Engineer: The target is a JAB domain-containing protein from Alphaproteobacteria: MRPSLTQVSSVGVPKPVADATHAALFAAGRRGLEGMALWAGTQDGTAFHVREAIVPQQKGIRSDHGLAVMVDAPELQRINLHLYQAELRLLAQIHSHPTHAFHSEMDDEYAITTALGSFSIVVPDFAVDPFSIARCATYRLSPRPWWKPGSRPYWASVSARAAASMITILKD

The starting design is a 73-residue minibinder: MKETVINKLYKLLFDAGQSDDEEEVERIIKEAKNVIKKSDKEELEEAKEDLKKEPQPSPNKKRVFKEIMKELS

Predicted starting complex, target first:
Amino acid sequence: MRPSLTQVSSVGVPKPVADATHAALFAAGRRGLEGMALWAGTQDGTAFHVREAIVPQQKGIRSDHGLAVMVDAPELQRINLHLYQAELRLLAQIHSHPTHAFHSEMDDEYAITTALGSFSIVVPDFAVDPFSIARCATYRLSPRPWWKPGSRPYWASVSARAAASMITILKD
Amino acid sequence: MKETVINKLYKLLFDAGQSDDEEEVERIIKEAKNVIKKSDKEELEEAKEDLKKEPQPSPNKKRVFKEIMKELS
């Protein structure tokens, strides 16, 4: 039985993984679209070691109700098989917004990372600036308070300072 | 564009593969049953045939898959 992601208190992200994430988001932004990448890796107790960025085949959605990123079922199945075969688990999704970083109802609906304790990181301004956790809006999938048992989990905001201390981009 | 039954069910299976929480798996099963209940029979038959082709490698994914196929039968 593997440990819960809710136990994770530190996340190490290799610089090449962060760079690949940023490049994907930046490229989508140059087309006027939101982009998305996933972080997968291995957990050692309370420490999570990100091993790779996964940039899924994805479709940017533009509507009167906002922007979002959608990933079709065949691609989700491909990713799931890859994670299983590589013995990786999914920790986080990272996606971009045109201007302000926040988690919208559409972001909730189209979320790919859905395990308790996983992260959703929103990058502002079409990711035009260098990637920095401190400049992102970070959310963590959390259980409802104890007095509301059986309720669906929700994306709880993590302050930028807390996120930046928890998630470290490793210099190499 | 309208999200299809197959896309909804595959997303739920993907979620099940990620989960280590029994309550979350039970919620996924409940939601899958709701999706099936609200869908027309022709769409469900197409989804059933597509689902048979896909591997279900993780225990929680297999569990959810079994409940889906039972509901579709």

How does it sit?

Analyst: Its first helix lies across target Ala73 to Asn80 and the target loop around Ile112 and Thr114. The binder loop after that helix meets target Arg2, Arg89 and Leu116, while a later loop and helix 4 reach target Gln77 and Tyr84. Every structure and outcome here is computed, and none is measured.

Engineer: Binder Gln18, in helix 1, hydrogen-bonds to target Arg2, Ile112 and Thr114. Does Gln18Met reduce predicted binding?

Analyst: Yes, it reduces it sharply, and the binder cannot be placed with confidence. Methionine is similar in length but lacks the amide that likely fastens Gln18 to the target loop.

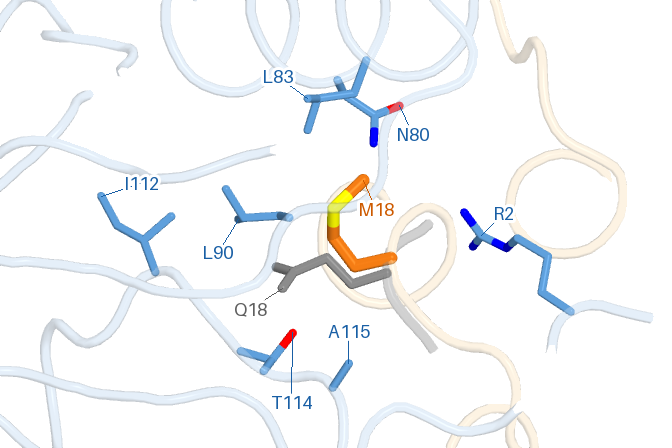
Gln18Met near target Arg2, Ile112 and Thr114, with the old side chain gray, the new one orange and target residues blue. Throughout, dashed lines are the polar contacts of just the one model drawn; only those that persist from model to model count as bonds in the text.

Engineer: Lys61, in helix 4, hydrogen-bonds to target Gln77. Does Lys61Gln reduce the binder's predicted affinity?

Analyst: No, it raises it, making this mutant the current lead. Gln61 only grazes target Asn80, while binder Gln18 gains packing against target Thr113. A shorter, neutral side chain may suit this amide-rich patch, though the contacts leave the reason uncertain.

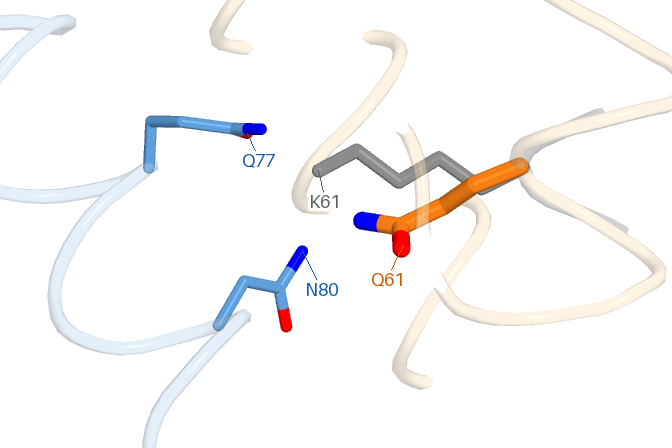
Lys61Gln beside target Gln77 and Asn80.

Engineer: Leu13, in helix 1, has no steady target contact. Assess whether Leu13Ala damages predicted binding.

Analyst: It does; modelled binding suffers badly. Alanine makes no steady contact either, so the cause is probably indirect. The larger leucine may brace helix 1 against the rest of the binder.

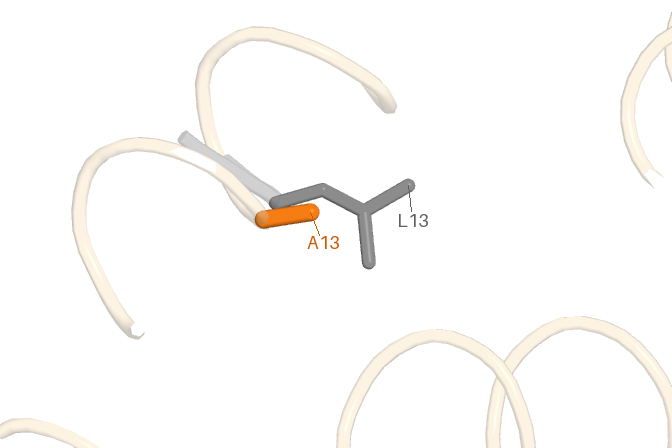
Leu13Ala, with no target residue close enough to draw.

Engineer: Next door, Phe14 nestles among target Leu76, Ile79, Asn80, Leu90 and Ile112. Does Phe14His reduce predicted binding?

Analyst: Yes, it reduces it greatly, leaving no reliable placement. That pocket is mostly hydrophobic, and histidine's smaller, polar ring would likely fill it poorly and bury nitrogens without partners.

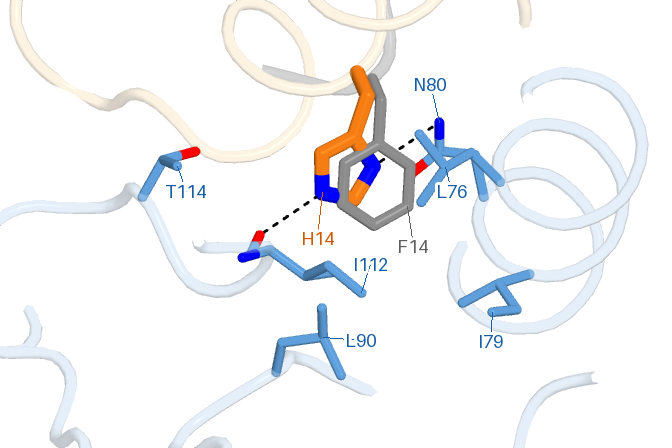
Phe14His among target Leu76, Ile79, Asn80, Leu90 and Ile112.

Engineer: Asp15, also in helix 1, rests against target Thr114 and hydrogen-bonds to it. Does Asp15Phe reduce predicted affinity?

Analyst: Yes, it reduces it. The ring lies against target Ile112 and Thr114 but cannot keep aspartate's bond. Binder Lys11 also loses its hydrogen bond to target Ala111, and binder Gln18 loses one to Thr114. Extra packing apparently cannot repay the disrupted polar network.

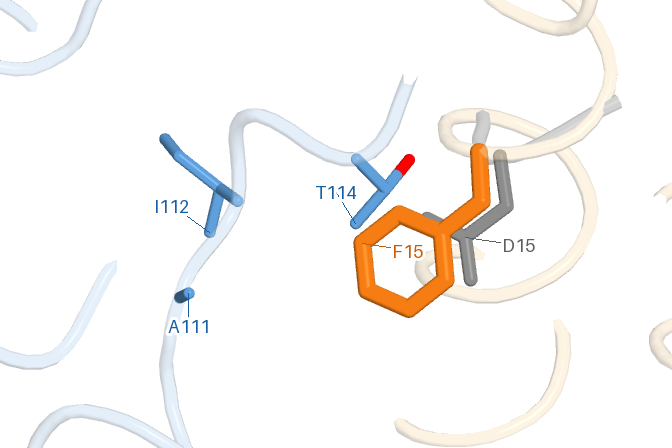
Asp15Phe beside target Ala111, Ile112 and Thr114.

Engineer: In the later loop, Pro57 leans on target Leu81 and Tyr84, and Ser58 on Tyr84. Assess whether Pro57Phe/Ser58Asp damages predicted binding.

Analyst: It does; computed binding suffers. Phe57 merely brushes target Gln77 and Asn80, and Asp58 has no lasting contact. The compact originals, with proline's rigidity, probably fit the Tyr84 surface better, but neither edit can be blamed alone.

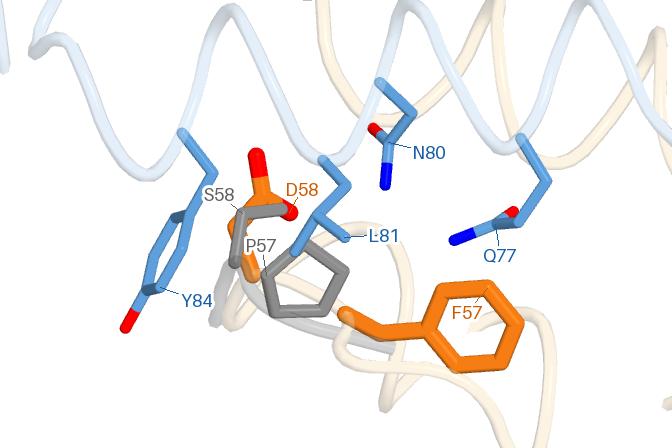
Pro57Phe/Ser58Asp near target Gln77, Asn80, Leu81 and Tyr84.

Engineer: Glu24 and Lys30, in helix 2, make no steady contact with the target. Does Glu24Gln/Lys30Arg reduce predicted binding?

Analyst: No, it increases it, and both edits join the current lead. Gln24 hydrogen-bonds to the backbone of target Thr114, while Arg30 finds no regular partner. An amide can donate a hydrogen bond where a carboxylate cannot, which may explain the gain, though the two edits are not separated.

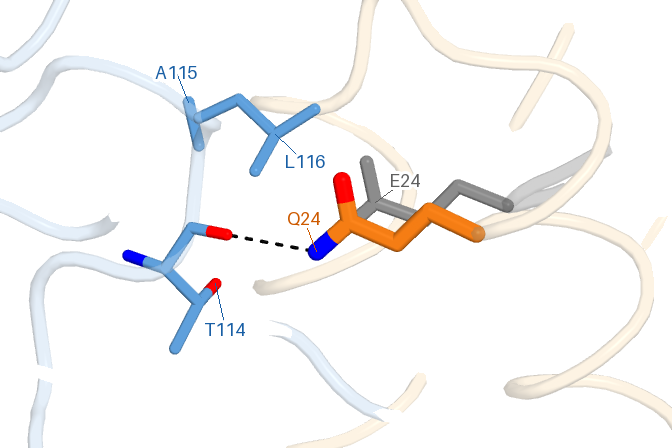
Glu24Gln beside target Thr114, Ala115 and Leu116.

Engineer: Glu54, in the later loop, sits against target Gln77. Does Glu54Asn reduce the binder's predicted affinity?

Analyst: No, it raises it, so the current lead takes Asn54 too. The asparagine hardly reaches Gln77, and no new contact explains the gain. Perhaps shedding a charge helps here, or asparagine suits the loop's shape.

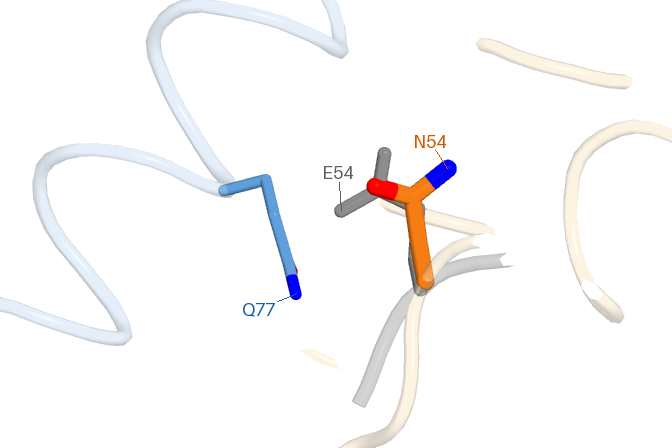
Glu54Asn beside target Gln77.

Engineer: Asp20, in the loop after helix 1, touches target Arg2 and forms salt bridges with it and Arg89. Glu31, in helix 2, has no steady partner. Assess whether Asp20Glu/Glu31Asp damages predicted binding.

Analyst: It doesn't; modelled binding is about the same, and the current lead stays. Glu20 keeps Arg2 but loses Arg89, and binder Gln18 loses its backbone bond to Arg2. Asp31 gains a salt bridge with target Arg152, although binder Arg27 now lies near that like charge. Gains and losses may cancel.

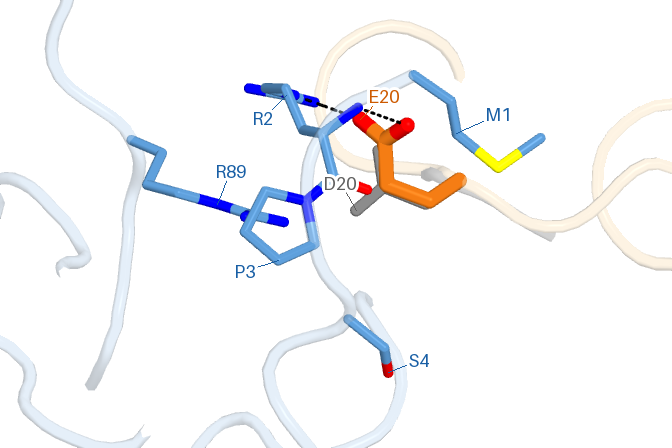
Asp20Glu near target Arg2, Pro3, Ser4 and Arg89.

Engineer: Asp15 still bonds to target Thr114, while Arg27, in helix 2, skims target Ser151, Arg152 and Pro153. Does Asp15Leu/Arg27Tyr reduce predicted binding?

Analyst: Yes, it reduces it severely. Tyr27 settles against Arg152 and Pro153, and Leu15 touches Thr114 without bonding. Binder Asn7 gains a bond to the backbone of target Val71, and binder Glu3 meets target Tyr110 but nears the like-charged Glu109. Probably more important, binder Gln18 loses its bonds to the backbone of target Ile112 and Thr114, and its packing on Thr113. This mutant alone cannot apportion the blame.

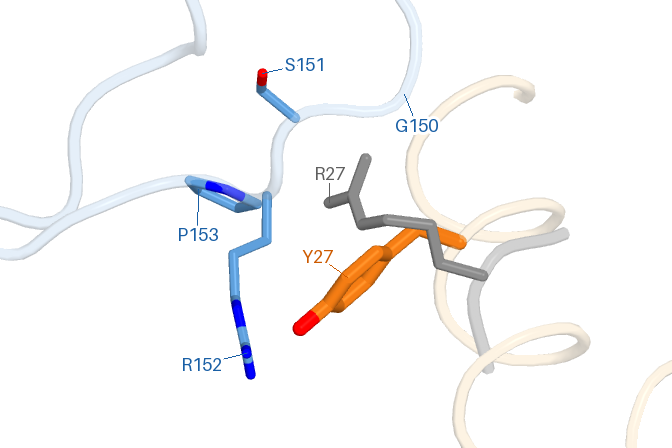
Arg27Tyr beside target Ser151, Arg152 and Pro153.

Engineer: Asp21, in the loop after helix 1, rests on target Leu116. Does Asp21Glu reduce predicted affinity?

Analyst: No, it leaves it about as is, and the edit is not kept. Glu21 rests on the same leucine, and binder Met1 picks up contact with target Lys59. This position seems to tolerate an acid of either length.

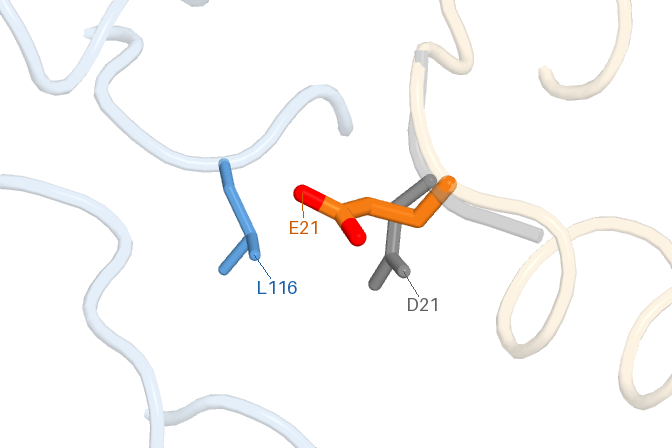
Asp21Glu beside target Leu116.

Engineer: Ser19, just after helix 1, grazes target Arg2. Gln56, in the later loop, hydrogen-bonds to target Gln77 and Asn80. Assess whether Ser19Val/Gln56Phe damages predicted binding.

Analyst: It doesn't; computed binding is stable, and the current lead is unchanged. Val19 lightly touches target Arg2, Thr114 and Ala115, while Phe56 trades the hydrogen bonds for packing on Gln77. Binder Gln24 and Pro55 gain contact with target Leu116 and Leu81, respectively. The added packing may offset the lost bonds.

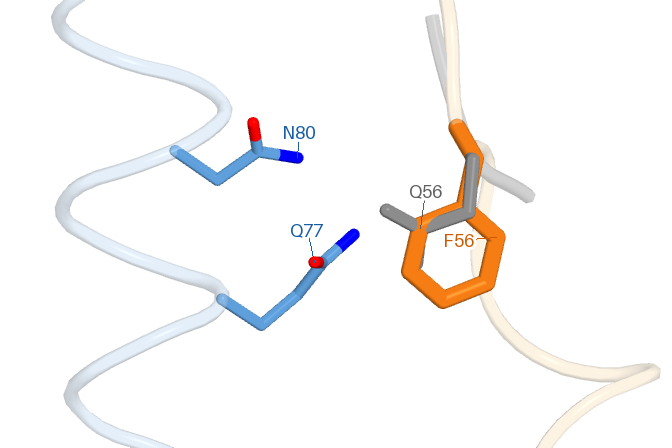
Gln56Phe beside target Gln77 and Asn80.

Engineer: Lys11, in helix 1, lies on target Leu76 and Ile112 and bonds to the backbone of Ala111. Asp21 touches target Leu116. Does Lys11Arg/Asp21Glu reduce predicted binding?

Analyst: No, modelled binding holds, and neither edit is kept. Arg11 lies on target Leu76 and Tyr110 and bonds to the backbone of Glu109, while Glu21 scarcely meets Leu116. Binder Asn7 adds contacts with target Val71 and Ala73, and binder Phe14 with target Leu83. Arginine seems to exchange one backbone partner for another.

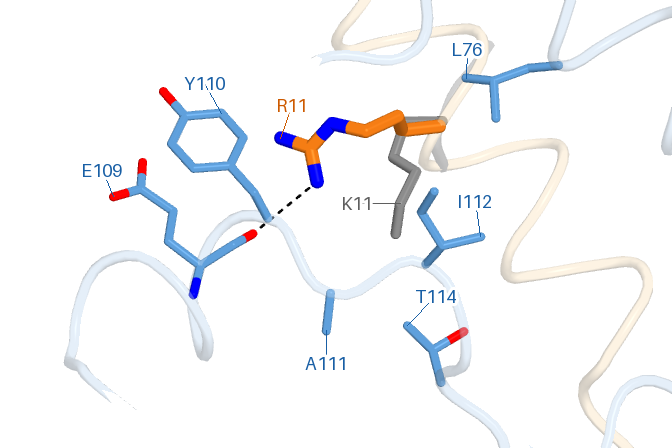
Lys11Arg near target Leu76, Glu109, Tyr110, Ala111 and Ile112.

Engineer: Back to Asp15 and its hydrogen bond to target Thr114. Does Asp15Leu alone reduce predicted affinity?

Analyst: Yes, it reduces it steeply, so this edit needs no help from Arg27Tyr to do harm. Leu15 only packs against Thr114, and binder Gln18 again loses Thr113 and its bonds to the target loop's backbone. New contacts from binder Asn7, Lys11 and Phe14 do not compensate. Since phenylalanine also disturbs Gln18, aspartate probably helps position the loop for it.

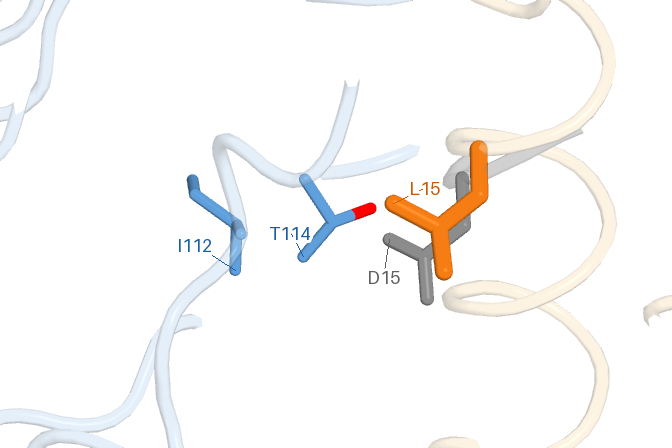
Asp15Leu beside target Ile112 and Thr114.

Engineer: Tyr10, in helix 1, covers target Ala73, and the backbone of Pro55, in the later loop, bonds to target Gln77. Assess whether Tyr10His/Pro55Ala damages predicted binding.

Analyst: It does; modelled binding suffers. Both interactions survive, and binder Arg27 gains packing on target Pro153, so the contacts don't explain it. A smaller ring or a more flexible loop could be responsible.

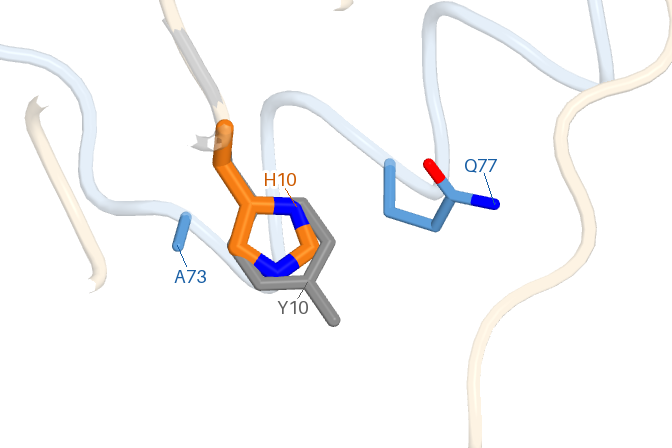
Tyr10His near target Ala73 and Gln77.

Engineer: Lys11 touches target Leu76 and Ile112 and bonds to Ala111. Does Lys11Arg by itself reduce predicted binding?

Analyst: No, computed binding holds, and the current lead keeps lysine. Arg11 again lies on target Leu76 and Tyr110 and bonds to the backbone of Glu109, with binder Asn7 reaching target Val71 and Ala73. Both long, basic side chains can apparently cross the leucine and find a backbone carbonyl.

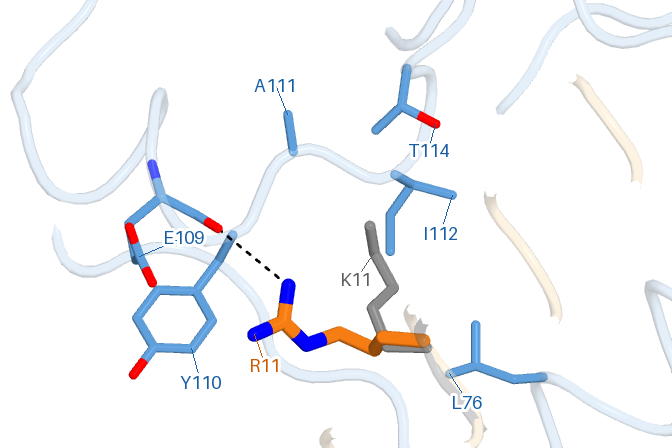
Lys11Arg beside target Leu76 and the Glu109 to Ile112 stretch.

Engineer: Glu23, in helix 2, has no steady target contact, and Gln61 hydrogen-bonds to target Asn80 in the current lead. Does Glu23Gln/Gln61Asp reduce predicted affinity?

Analyst: Yes, it reduces it. Gln23 also lacks a partner, Asp61 keeps the Asn80 bond, and the backbone of binder Ser19 gains one to target Arg2. However, binder Gln18 loses Thr113 and its bonds to the backbone of target Ile112 and Thr114. That likely matters, but which edit causes it is unclear.

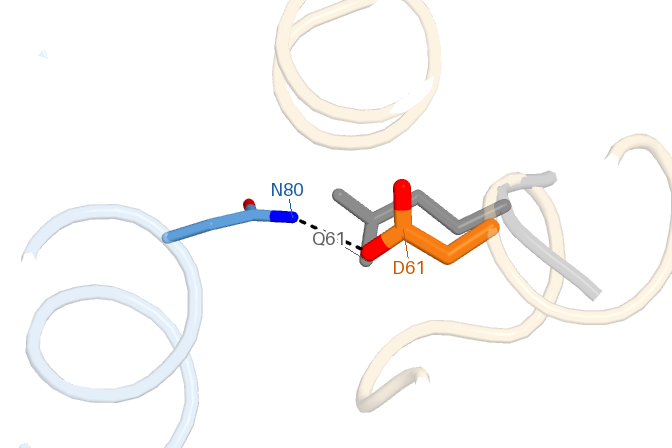
Gln61Asp beside target Asn80.

Engineer: Which design comes out best overall?

Analyst: The one carrying Glu24Gln/Lys30Arg/Glu54Asn/Lys61Gln, predicted to bind far better than the start, with a confidently modelled interface: MKETVINKLYKLLFDAGQSDDEEQVERIIREAKNVIKKSDKEELEEAKEDLKKNPQPSPNQKRVFKEIMKELS

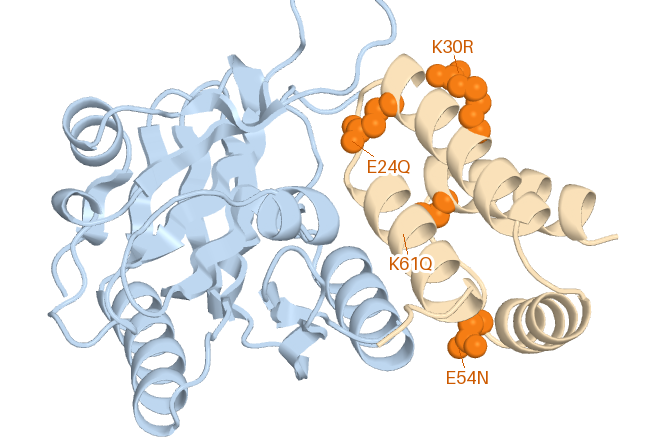
The final complex, with the target pale blue, the binder pale orange and side chains that differ from the start as orange spheres.

Engineer: What does this target want from a binder?

Analyst: The predictions favor a first helix with a large hydrophobic ring, Phe14, in the pocket lined by target Leu76, Ile79, Leu90 and Ile112. Beside it, they favor polar Asp15 and Gln18 bonding to the target's Ile112 to Thr114 loop, with Leu13 probably supporting the helix.

Around that core, they favor neutral amides at binder positions 54 and 61, near target Gln77 and Asn80, and probably at 24, near Thr114. Binder Pro57 and Ser58 suit the target's Tyr84 surface, and an acid at binder position 20 pairs with target Arg2. Binder position 11 accepts lysine or arginine, and 21 either acid.

The predictions argue against histidine at binder position 14, alanine at 13, and hydrophobic replacements at 15 or 18. Extra packing appears to be a poor trade when it costs Gln18 its hydrogen bonds to the target loop.